Q: What is the most distinctive residue at this site on small ribosomal subunit protein uS15 from Pyrococcus abyssi?

A: A glutamine partway along a helix rich in arginine and lysine. Its amide can both donate and accept hydrogen bonds.

Q: Here is the target: MARMHARKRGKSGSKRPPRTAPPIWLEYTVEDIENLVVKLRKEGYSTAMIGTILRDQYGIPTVKLFRDPDNPNRKLTITRILEKHGLAPEIPEDLMFLIKRAVNLRKHLEQHPKDLHSMRGLQLIESKIRRLVKYYKRKGKLPKDWRYDPEQAKLLVR

And here is the starting minibinder: DEYEIIMYVRKDDEDYFLYLWYDDDDNTYYLSVYSGDGVEEYRIDADGDGEKALEKAKELLEEKFGLSWDDIKILERLR

In silico complex, binder last:
Amino acid sequence: MARMHARKRGKSGSKRPPRTAPPIWLEYTVEDIENLVVKLRKEGYSTAMIGTILRDQYGIPTVKLFRDPDNPNRKLTITRILEKHGLAPEIPEDLMFLIKRAVNLRKHLEQHPKDLHSMRGLQLIESKIRRLVKYYKRKGKLPKDWRYDPEQAKLLVR
Amino acid sequence: DEYEIIMYVRKDDEDYFLYLWYDDDDNTYYLSVYSGDGVEEYRIDADGDGEKALEKAKELLEEKFGLSWDDIKILERLR
């Protein structure tokens, strides 16, 4: 694995032409990438946003360019890094999708309180959310003490 | 459980969507009320007894919203 760097920052924009240099991400070790992913998670970024930050701010187009040090037969992923460090996403993606829809419907109904179609839709989506939460708690994919709280859900949605 | 129930009623030109549901975490039933005034959630103290929870939910609906159980349409009983 390649390793990492000092980038020029202060000057300005003059530039030499691009040369055939190794890609910037070759200056990062897998350990460096794992530490960075963990740091970003602790700052509150989602898995998707971590990937975006790695690409846009650190020049790492994807962590899948690296092999998983715990299983060299497969590529590294942000999700596996987070799992290894106990920082996996708290919410399965299909559940998060339903929660986002519920939050949007609640916001919509604040402005349009007589929209019965949306009100019925919200009732149905939130019943699905509560049943899916029970399912994932039984499957161990969601912590046993996790609760769907619509007011706190607004904070989970970006 | 057979006491998780999705319901609807219209009274005085207001529509109410009602959802009685059970939370395994605290062994408690809750009643969610969806109306033009927003969404409200009420804790039903029934020691996890679904029949008792339903009876208390009926009392709450009458007391706080003036909704008679006889007028409420059951849309779905959840399993």
């Amino acid at each position: 694995m390649a390793r990492m760097h000092a980038r020029k920052r202060g000057k300005s924009g003059s530039k030499r032409p691009p040369r055939t240099a190794p890609p910037i991400w070759l200056e990062y070790t897998v350990e460096d990438i794992e530490n960075l992913v963990v740091k970003l998670r602790k700052e509150g970024y989602s898995t998707a946003m971590i990937g975006t930050i790695l690409r846009d701010q650190y020049g790492i187009p994807t962590v899948k360019l690296f092999r998983d040090p715990d299983n060299p037969n497969r590529k590294l992923t942000i999700t596996r890094i987070l799992e290894k460090h106990g920082l996996a996403p708290e919410i399965p993606e299909d559940l998060m999708f339903l929660i986002k829809r519920a939050v949007n419907l609640r916001k919509h109904l604040e402005q349009h309180p007589k929209d019965l179609h949306s009100m019925r839709g919200l009732q149905l989506i939130e019943s699905k959310i509560r049943r899916l939460v029970k399912y994932y708690k039984r499957k161990g994919k969601l912590p046993k003490d996790w609760r769907y709280d619509p007011e706190q859900a607004k904070l989970l949605v970006r | 459980d057979e006491y998780e129930i999705i319901m609807y009623v219209r009274k005085d030109d207001e529509d109410y969507f009602l959802y009685l549901w059970y939370d395994d975490d605290d062994n408690t039933y809750y009643l969610s009320v969806y109306s033009g005034d927003g969404v409200e959630e009420y804790r039903i103290d029934a020691d996890g007894d679904g029949e008792k929870a339903l009876e208390k939910a009926k009392e709450l609906l009458e007391e706080k919203f003036g909704l008679s159980w006889d007028d409420i349409k059951i849309l779905e009983r959840l399993r």

How do they meet?

A: Every structure and binding outcome here is a prediction from a modelled interface, not a measurement. The binder has 79 residues, so any higher number belongs to the target. Its strands lie against that glutamine, Gln123, which hydrogen-bonds to the backbone of binder Met7 and Leu18. Binder Ile6, Phe17 and Tyr34 surround it, while acidic side chains pair with target Arg130, Lys134, Lys137 and Arg147.

Q: Take Ile6 to His, Asp15 to Asn, Phe17 to Leu and Leu78 to Ile. Is predicted binding stronger or weaker?

A: Weaker, so the start remains the baseline. His6 adds a hydrogen bond to target Arg120, but Leu17 does not reach Gln123 as Phe17 does. Backbone hydrogen bonds from Met7 to Gln123 and Tyr22 to Lys134 also disappear, and these losses may outweigh the gains.

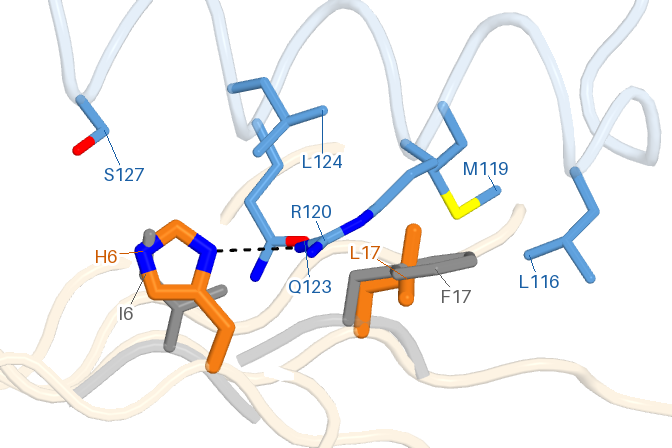
Phe17 to Leu and Ile6 to His, with old side chains gray, new ones orange, and target residues including Arg120 and Gln123 blue. Each close-up shows one of several predicted models, with close polar atoms joined by dashes; only those that persist from model to model count as bonds in the text.

Q: Would Gly36 to Ser, Val39 to Ile and Glu41 to Tyr give me a better binder?

A: Yes, slightly better by prediction, and this becomes the baseline. Ser36 rests against target Pro113, which glycine only grazes, and Ile39 keeps the contact with Arg106. Tyr41 trades a salt bridge to Arg130 for hydrogen bonds to Arg106 and Glu126. Any of these edits could contribute.

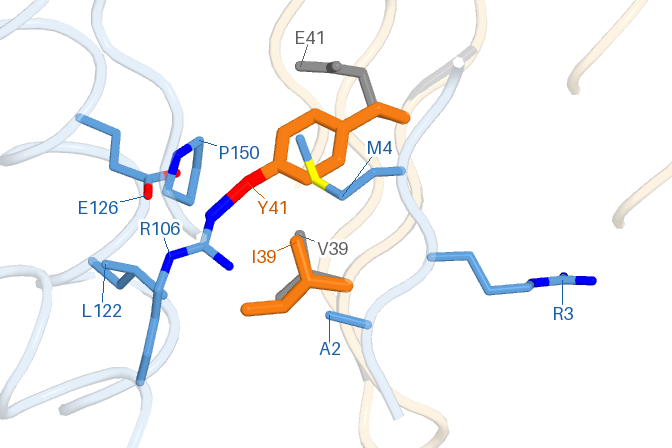
Glu41 to Tyr and Val39 to Ile near target Arg106 and Glu126, with the old binder laid onto the new pose.

Q: Tell me what Tyr19 to Thr, Tyr30 to Ser and Phe65 to Tyr do to affinity.

A: They raise predicted affinity greatly, and all are carried forward. Where Tyr19 lies against target Ser127, the smaller Thr19 hydrogen-bonds to Gln123. Binder Glu4 leaves Lys134 for Ser127 and Arg130, perhaps using room the ring vacates. Positions 30 and 65 make no lasting target contact, though indirect effects remain possible.

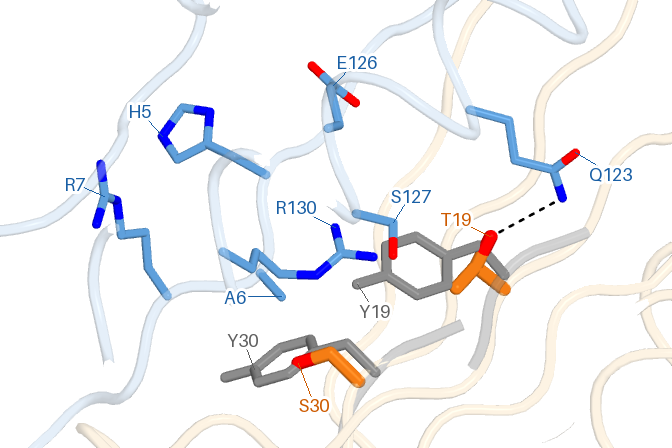
Tyr19 to Thr and Tyr30 to Ser, with target Gln123, Ser127 and Arg130.

Q: Is the binder improved by Glu4 to Asp, Ile6 to Glu and Tyr41 to Glu?

A: It appears not; predicted binding hardly changes, and the baseline stays. The shorter Asp4 loses the bonds to target Ser127, Arg130 and Arg131, and Glu41 loses tyrosine's contacts. Glu6 may compensate through a salt bridge to Arg120 and a hydrogen bond to Ser127.

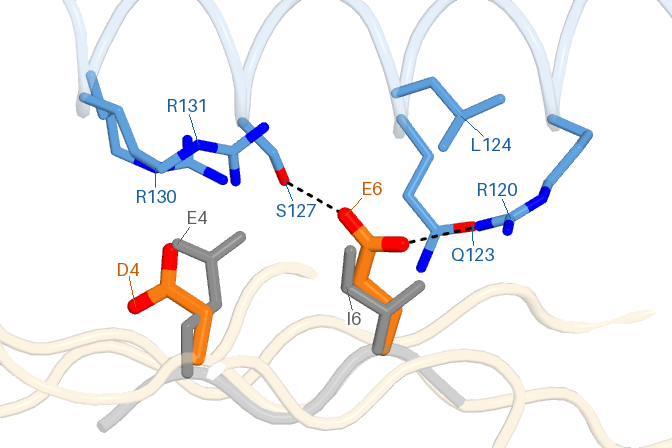
Ile6 to Glu and Glu4 to Asp, with target Arg120, Ser127, Arg130 and Arg131.

Q: Is binding preserved, improved or reduced following Ile6 to His, Leu67 to Ile and Leu78 to Ile?

A: Preserved in the prediction, so the edits are not kept. His6 hydrogen-bonds to target Arg120, possibly offset by Met7 and Phe17 letting go of Gln123. Ile78 only brushes Arg131, where leucine sits against it, and position 67 stays out of the interface.

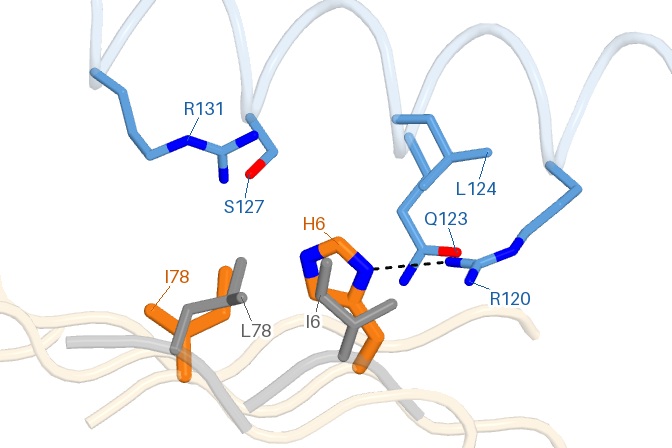
Ile6 to His and Leu78 to Ile, with target Arg120, Gln123 and Arg131.

Q: Stronger or weaker with Ile6 to His, Asp15 to Asn and Thr28 to Ile?

A: Neither; modelled binding is about equal, and the baseline holds. The same exchange of Gln123 contacts for Arg120 contacts appears. Asn15 touches target Leu116 just as aspartate does, and neither residue at position 28 engages the target.

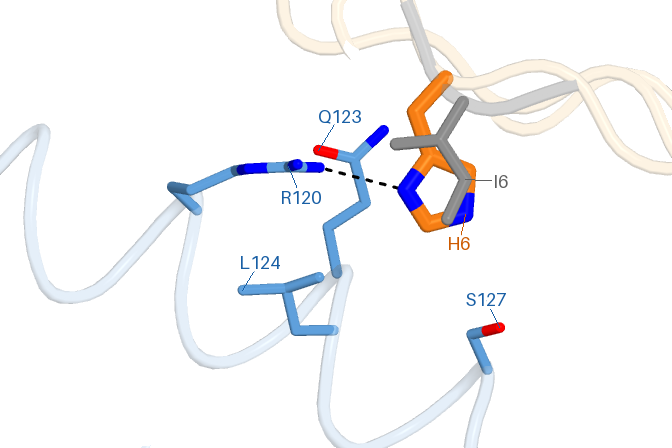
Ile6 to His beside target Arg120, Gln123, Leu124 and Ser127.

Q: Would ordering Glu4 to Tyr, Asp24 to Leu, Tyr34 to Ala and Ser36 to Tyr get me a better binder?

A: No, one predicted to be far worse, and it is dropped. This design has no reliable placement on the target, so its contacts are unknown. In the baseline, Glu4 and Asp24 form salt bridges, while Tyr34 covers target Met119, Leu122 and Gln123 and hydrogen-bonds to Glu126. Removing those side chains plausibly hurts, as might bulk at position 36.

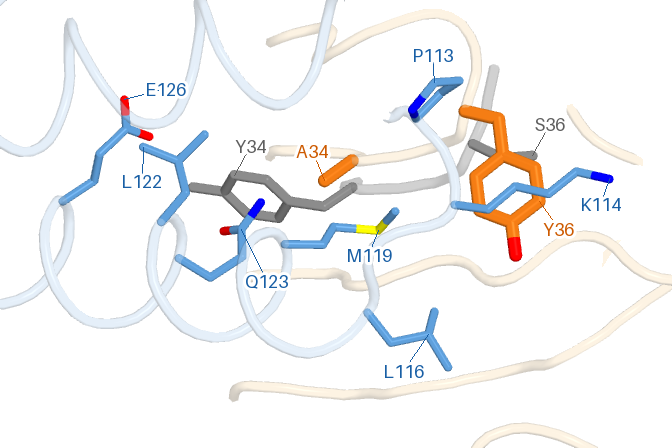
Tyr34 to Ala and Ser36 to Tyr, with target Pro113, Met119, Leu122 and Glu126.

Q: What do Trp21 to Asp, Ser35 to Leu, Tyr41 to Gln and Leu78 to Tyr do to affinity?

A: They lower computed affinity, so the baseline stands. Asp21 makes a salt bridge to target Arg130 in place of tryptophan's packing, Gln41 loses Arg106, Glu126 and Pro150, and the binder shifts. Contacts at positions 35 and 78 change little. A charge pair may not replace a broad ring lying against arginine.

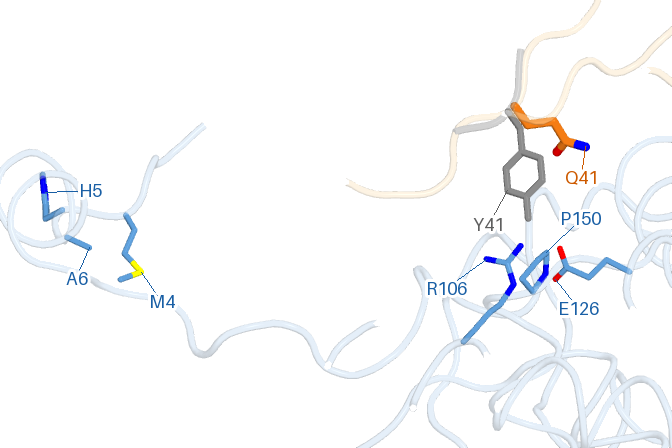
Tyr41 to Gln, with target Arg106, Glu126 and Pro150.

Q: Do Ile6 to His, Asp15 to Asn and Leu18 to Phe improve the design?

A: Apparently not; expected binding is about the same, and nothing is carried forward. His6 again reaches target Arg120, and Asn15 stays on Leu116. Position 18 bonds to Gln123 through its backbone, which may explain why either side chain serves.

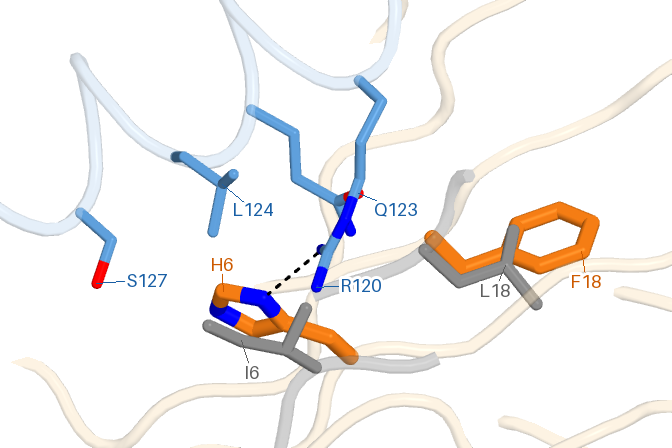
Ile6 to His and Leu18 to Phe, with target Arg120 and Gln123.

Q: After Asp23 to Trp, Ile39 to Asp and Glu40 to Leu, is binding preserved, improved or reduced?

A: Sharply reduced in the prediction, leaving the baseline in place. The edits remove the aspartate that pairs with target Arg147 and the isoleucine that leans on Arg106; Glu40 has no steady target partner. No trustworthy bound arrangement emerges, so the cause is uncertain.

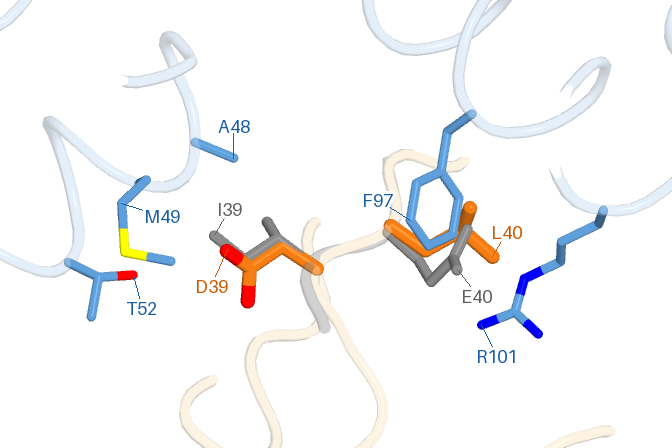
Ile39 to Asp and Glu40 to Leu near target Met49, Phe97 and Arg101, with the old binder laid onto the new pose.

Q: Pick the word for Phe17 to Leu, Thr19 to Gln, Ser36 to Pro and Gly50 to Tyr: stronger or weaker?

A: Much weaker, as modelled, so the design is set aside. The longer Gln19 bonds to target Ser127 instead of Gln123, which also loses its contacts with binder positions 6, 7 and 17. That retreat from the glutamine is a likely cause. Pro36 keeps serine's contacts, and Tyr50 makes no lasting ones.

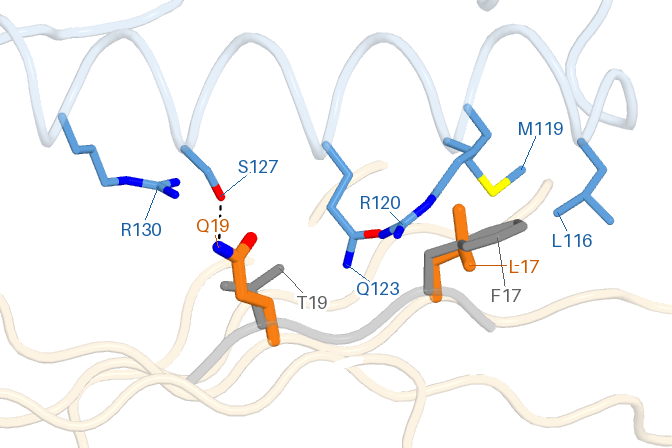
Phe17 to Leu and Thr19 to Gln, with target Met119, Gln123 and Ser127.

Q: Would Ile6 to His, Phe17 to Leu, Ile72 to Val and Leu78 to Ile give me a better binder than I have now?

A: Yes, it is predicted to bind better and becomes the baseline. His6 and Glu76 engage target Arg120, and Tyr8 settles against Leu116. Leu17 keeps Leu116, Met119 and Arg120 but gives up Gln123; Ile78 stays on Arg131, and Val72 is outside the interface.

Three of these edits also appear in the first, weaker design. Thr19 may now secure Gln123 enough to make the trade worthwhile, though other residues differ too.

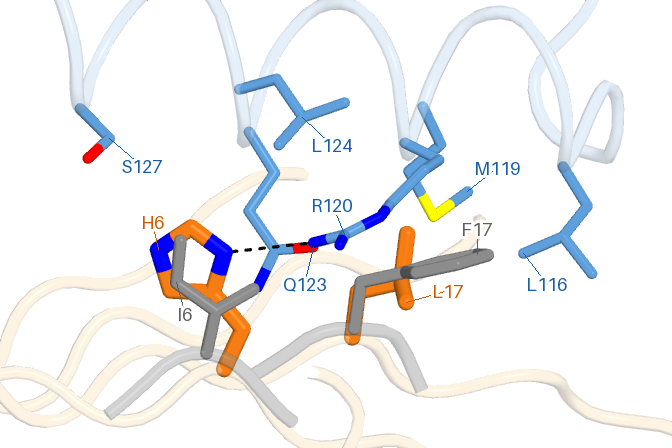
Phe17 to Leu and Ile6 to His, with target Leu116, Met119, Arg120 and Gln123.

Q: Tell me how Glu2 to Asp, Glu4 to Asp, His6 to Glu and Ser36 to Asp affect affinity.

A: Predicted affinity falls steeply, and the baseline stays. Asp4 loses target Ser127 and Arg130, and Glu6 pairs with Arg120 while Glu76 loses it. Positions 2 and 36 keep their partners. Asp4 and Glu6 are tolerated in an earlier design, so the contacts do not fully explain this drop.

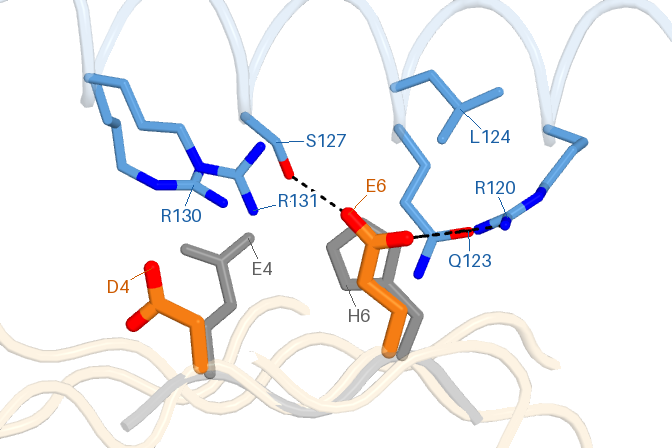
His6 to Glu and Glu4 to Asp, with target Arg120, Ser127 and Arg130.

Q: Is the binder improved by Glu2 to Asp, His6 to Leu and Ser36 to Met?

A: It appears not; computed binding worsens, and the edits are dropped. Leu6 still touches target Gln123, but its side chain cannot hydrogen-bond to Arg120, and Glu76 loses that arginine too. Since Asp2 and Met36 retain the old contacts, the looser hold on Arg120 is a reasonable suspect.

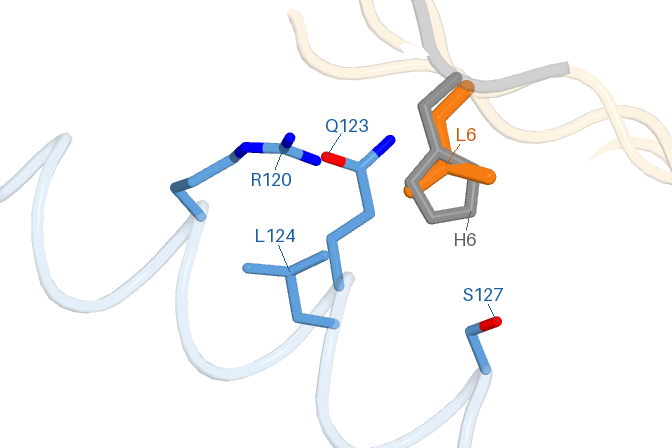
His6 to Leu beside target Arg120 and Gln123.

Q: Is binding preserved, improved or reduced following Glu2 to Gln, Trp21 to Gln and Glu76 to Tyr?

A: Reduced, by prediction, so the baseline holds. Gln2 and Tyr76 give up salt bridges to target Lys134 and Arg120. Gln21 still touches Arg130 and adds a hydrogen bond to the Ser127 backbone, apparently too little to compensate.

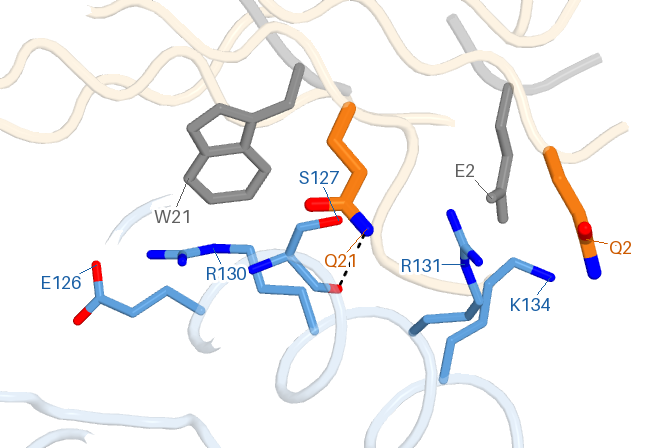
Trp21 to Gln and Glu2 to Gln, with target Ser127, Arg130 and Lys134.

Q: Which design is best overall?

A: The one combining Ile6 to His, Phe17 to Leu, Tyr19 to Thr, Tyr30 to Ser, Gly36 to Ser, Val39 to Ile, Glu41 to Tyr, Phe65 to Tyr, Ile72 to Val and Leu78 to Ile. It is predicted to bind far better than the start, with a confidently modelled interface.

Its sequence is: DEYEIHMYVRKDDEDYLLTLWYDDDDNTYSLSVYSSDGIEYYRIDADGDGEKALEKAKELLEEKYGLSWDDVKILERIR

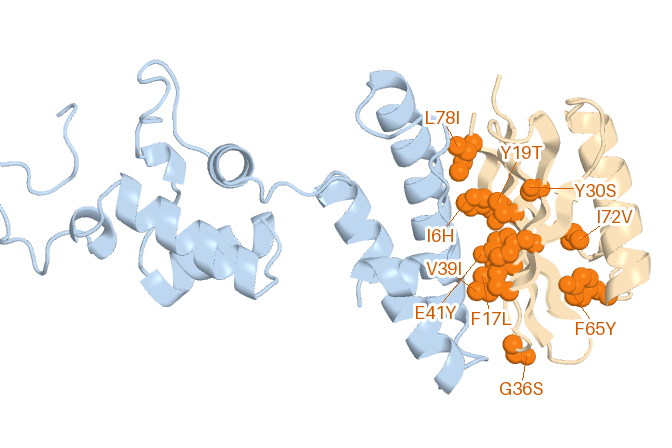
The whole final complex, with the target pale blue, the binder pale orange, and side chains that differ from the start as orange spheres.

Q: What does this target want from a binder?

A: The edits come in groups, so preferences at single positions are inferences. At the centre, the predictions favor holding target Gln123 with the backbone of binder position 18 and a small polar threonine at 19. Beside it, they favor histidine at 6 for Arg120 in combination with leucine at 17 on Leu116 and Met119. The best design also keeps aromatic rings at 21 and 34, against Arg130 and the Met119 and Leu122 patch, with a small serine at 36 by Pro113.

Around this core, the predictions favor acids that reach the target's positive charges: Glu4 for Arg130, Glu76 for Arg120, and Glu2 and Asp24 to Asp26 for Lys134, Lys137 and Arg147. They disfavor designs that strip out those rings, neutralize those acids or pull away from Gln123, and they do not reward extra negative charge for its own sake.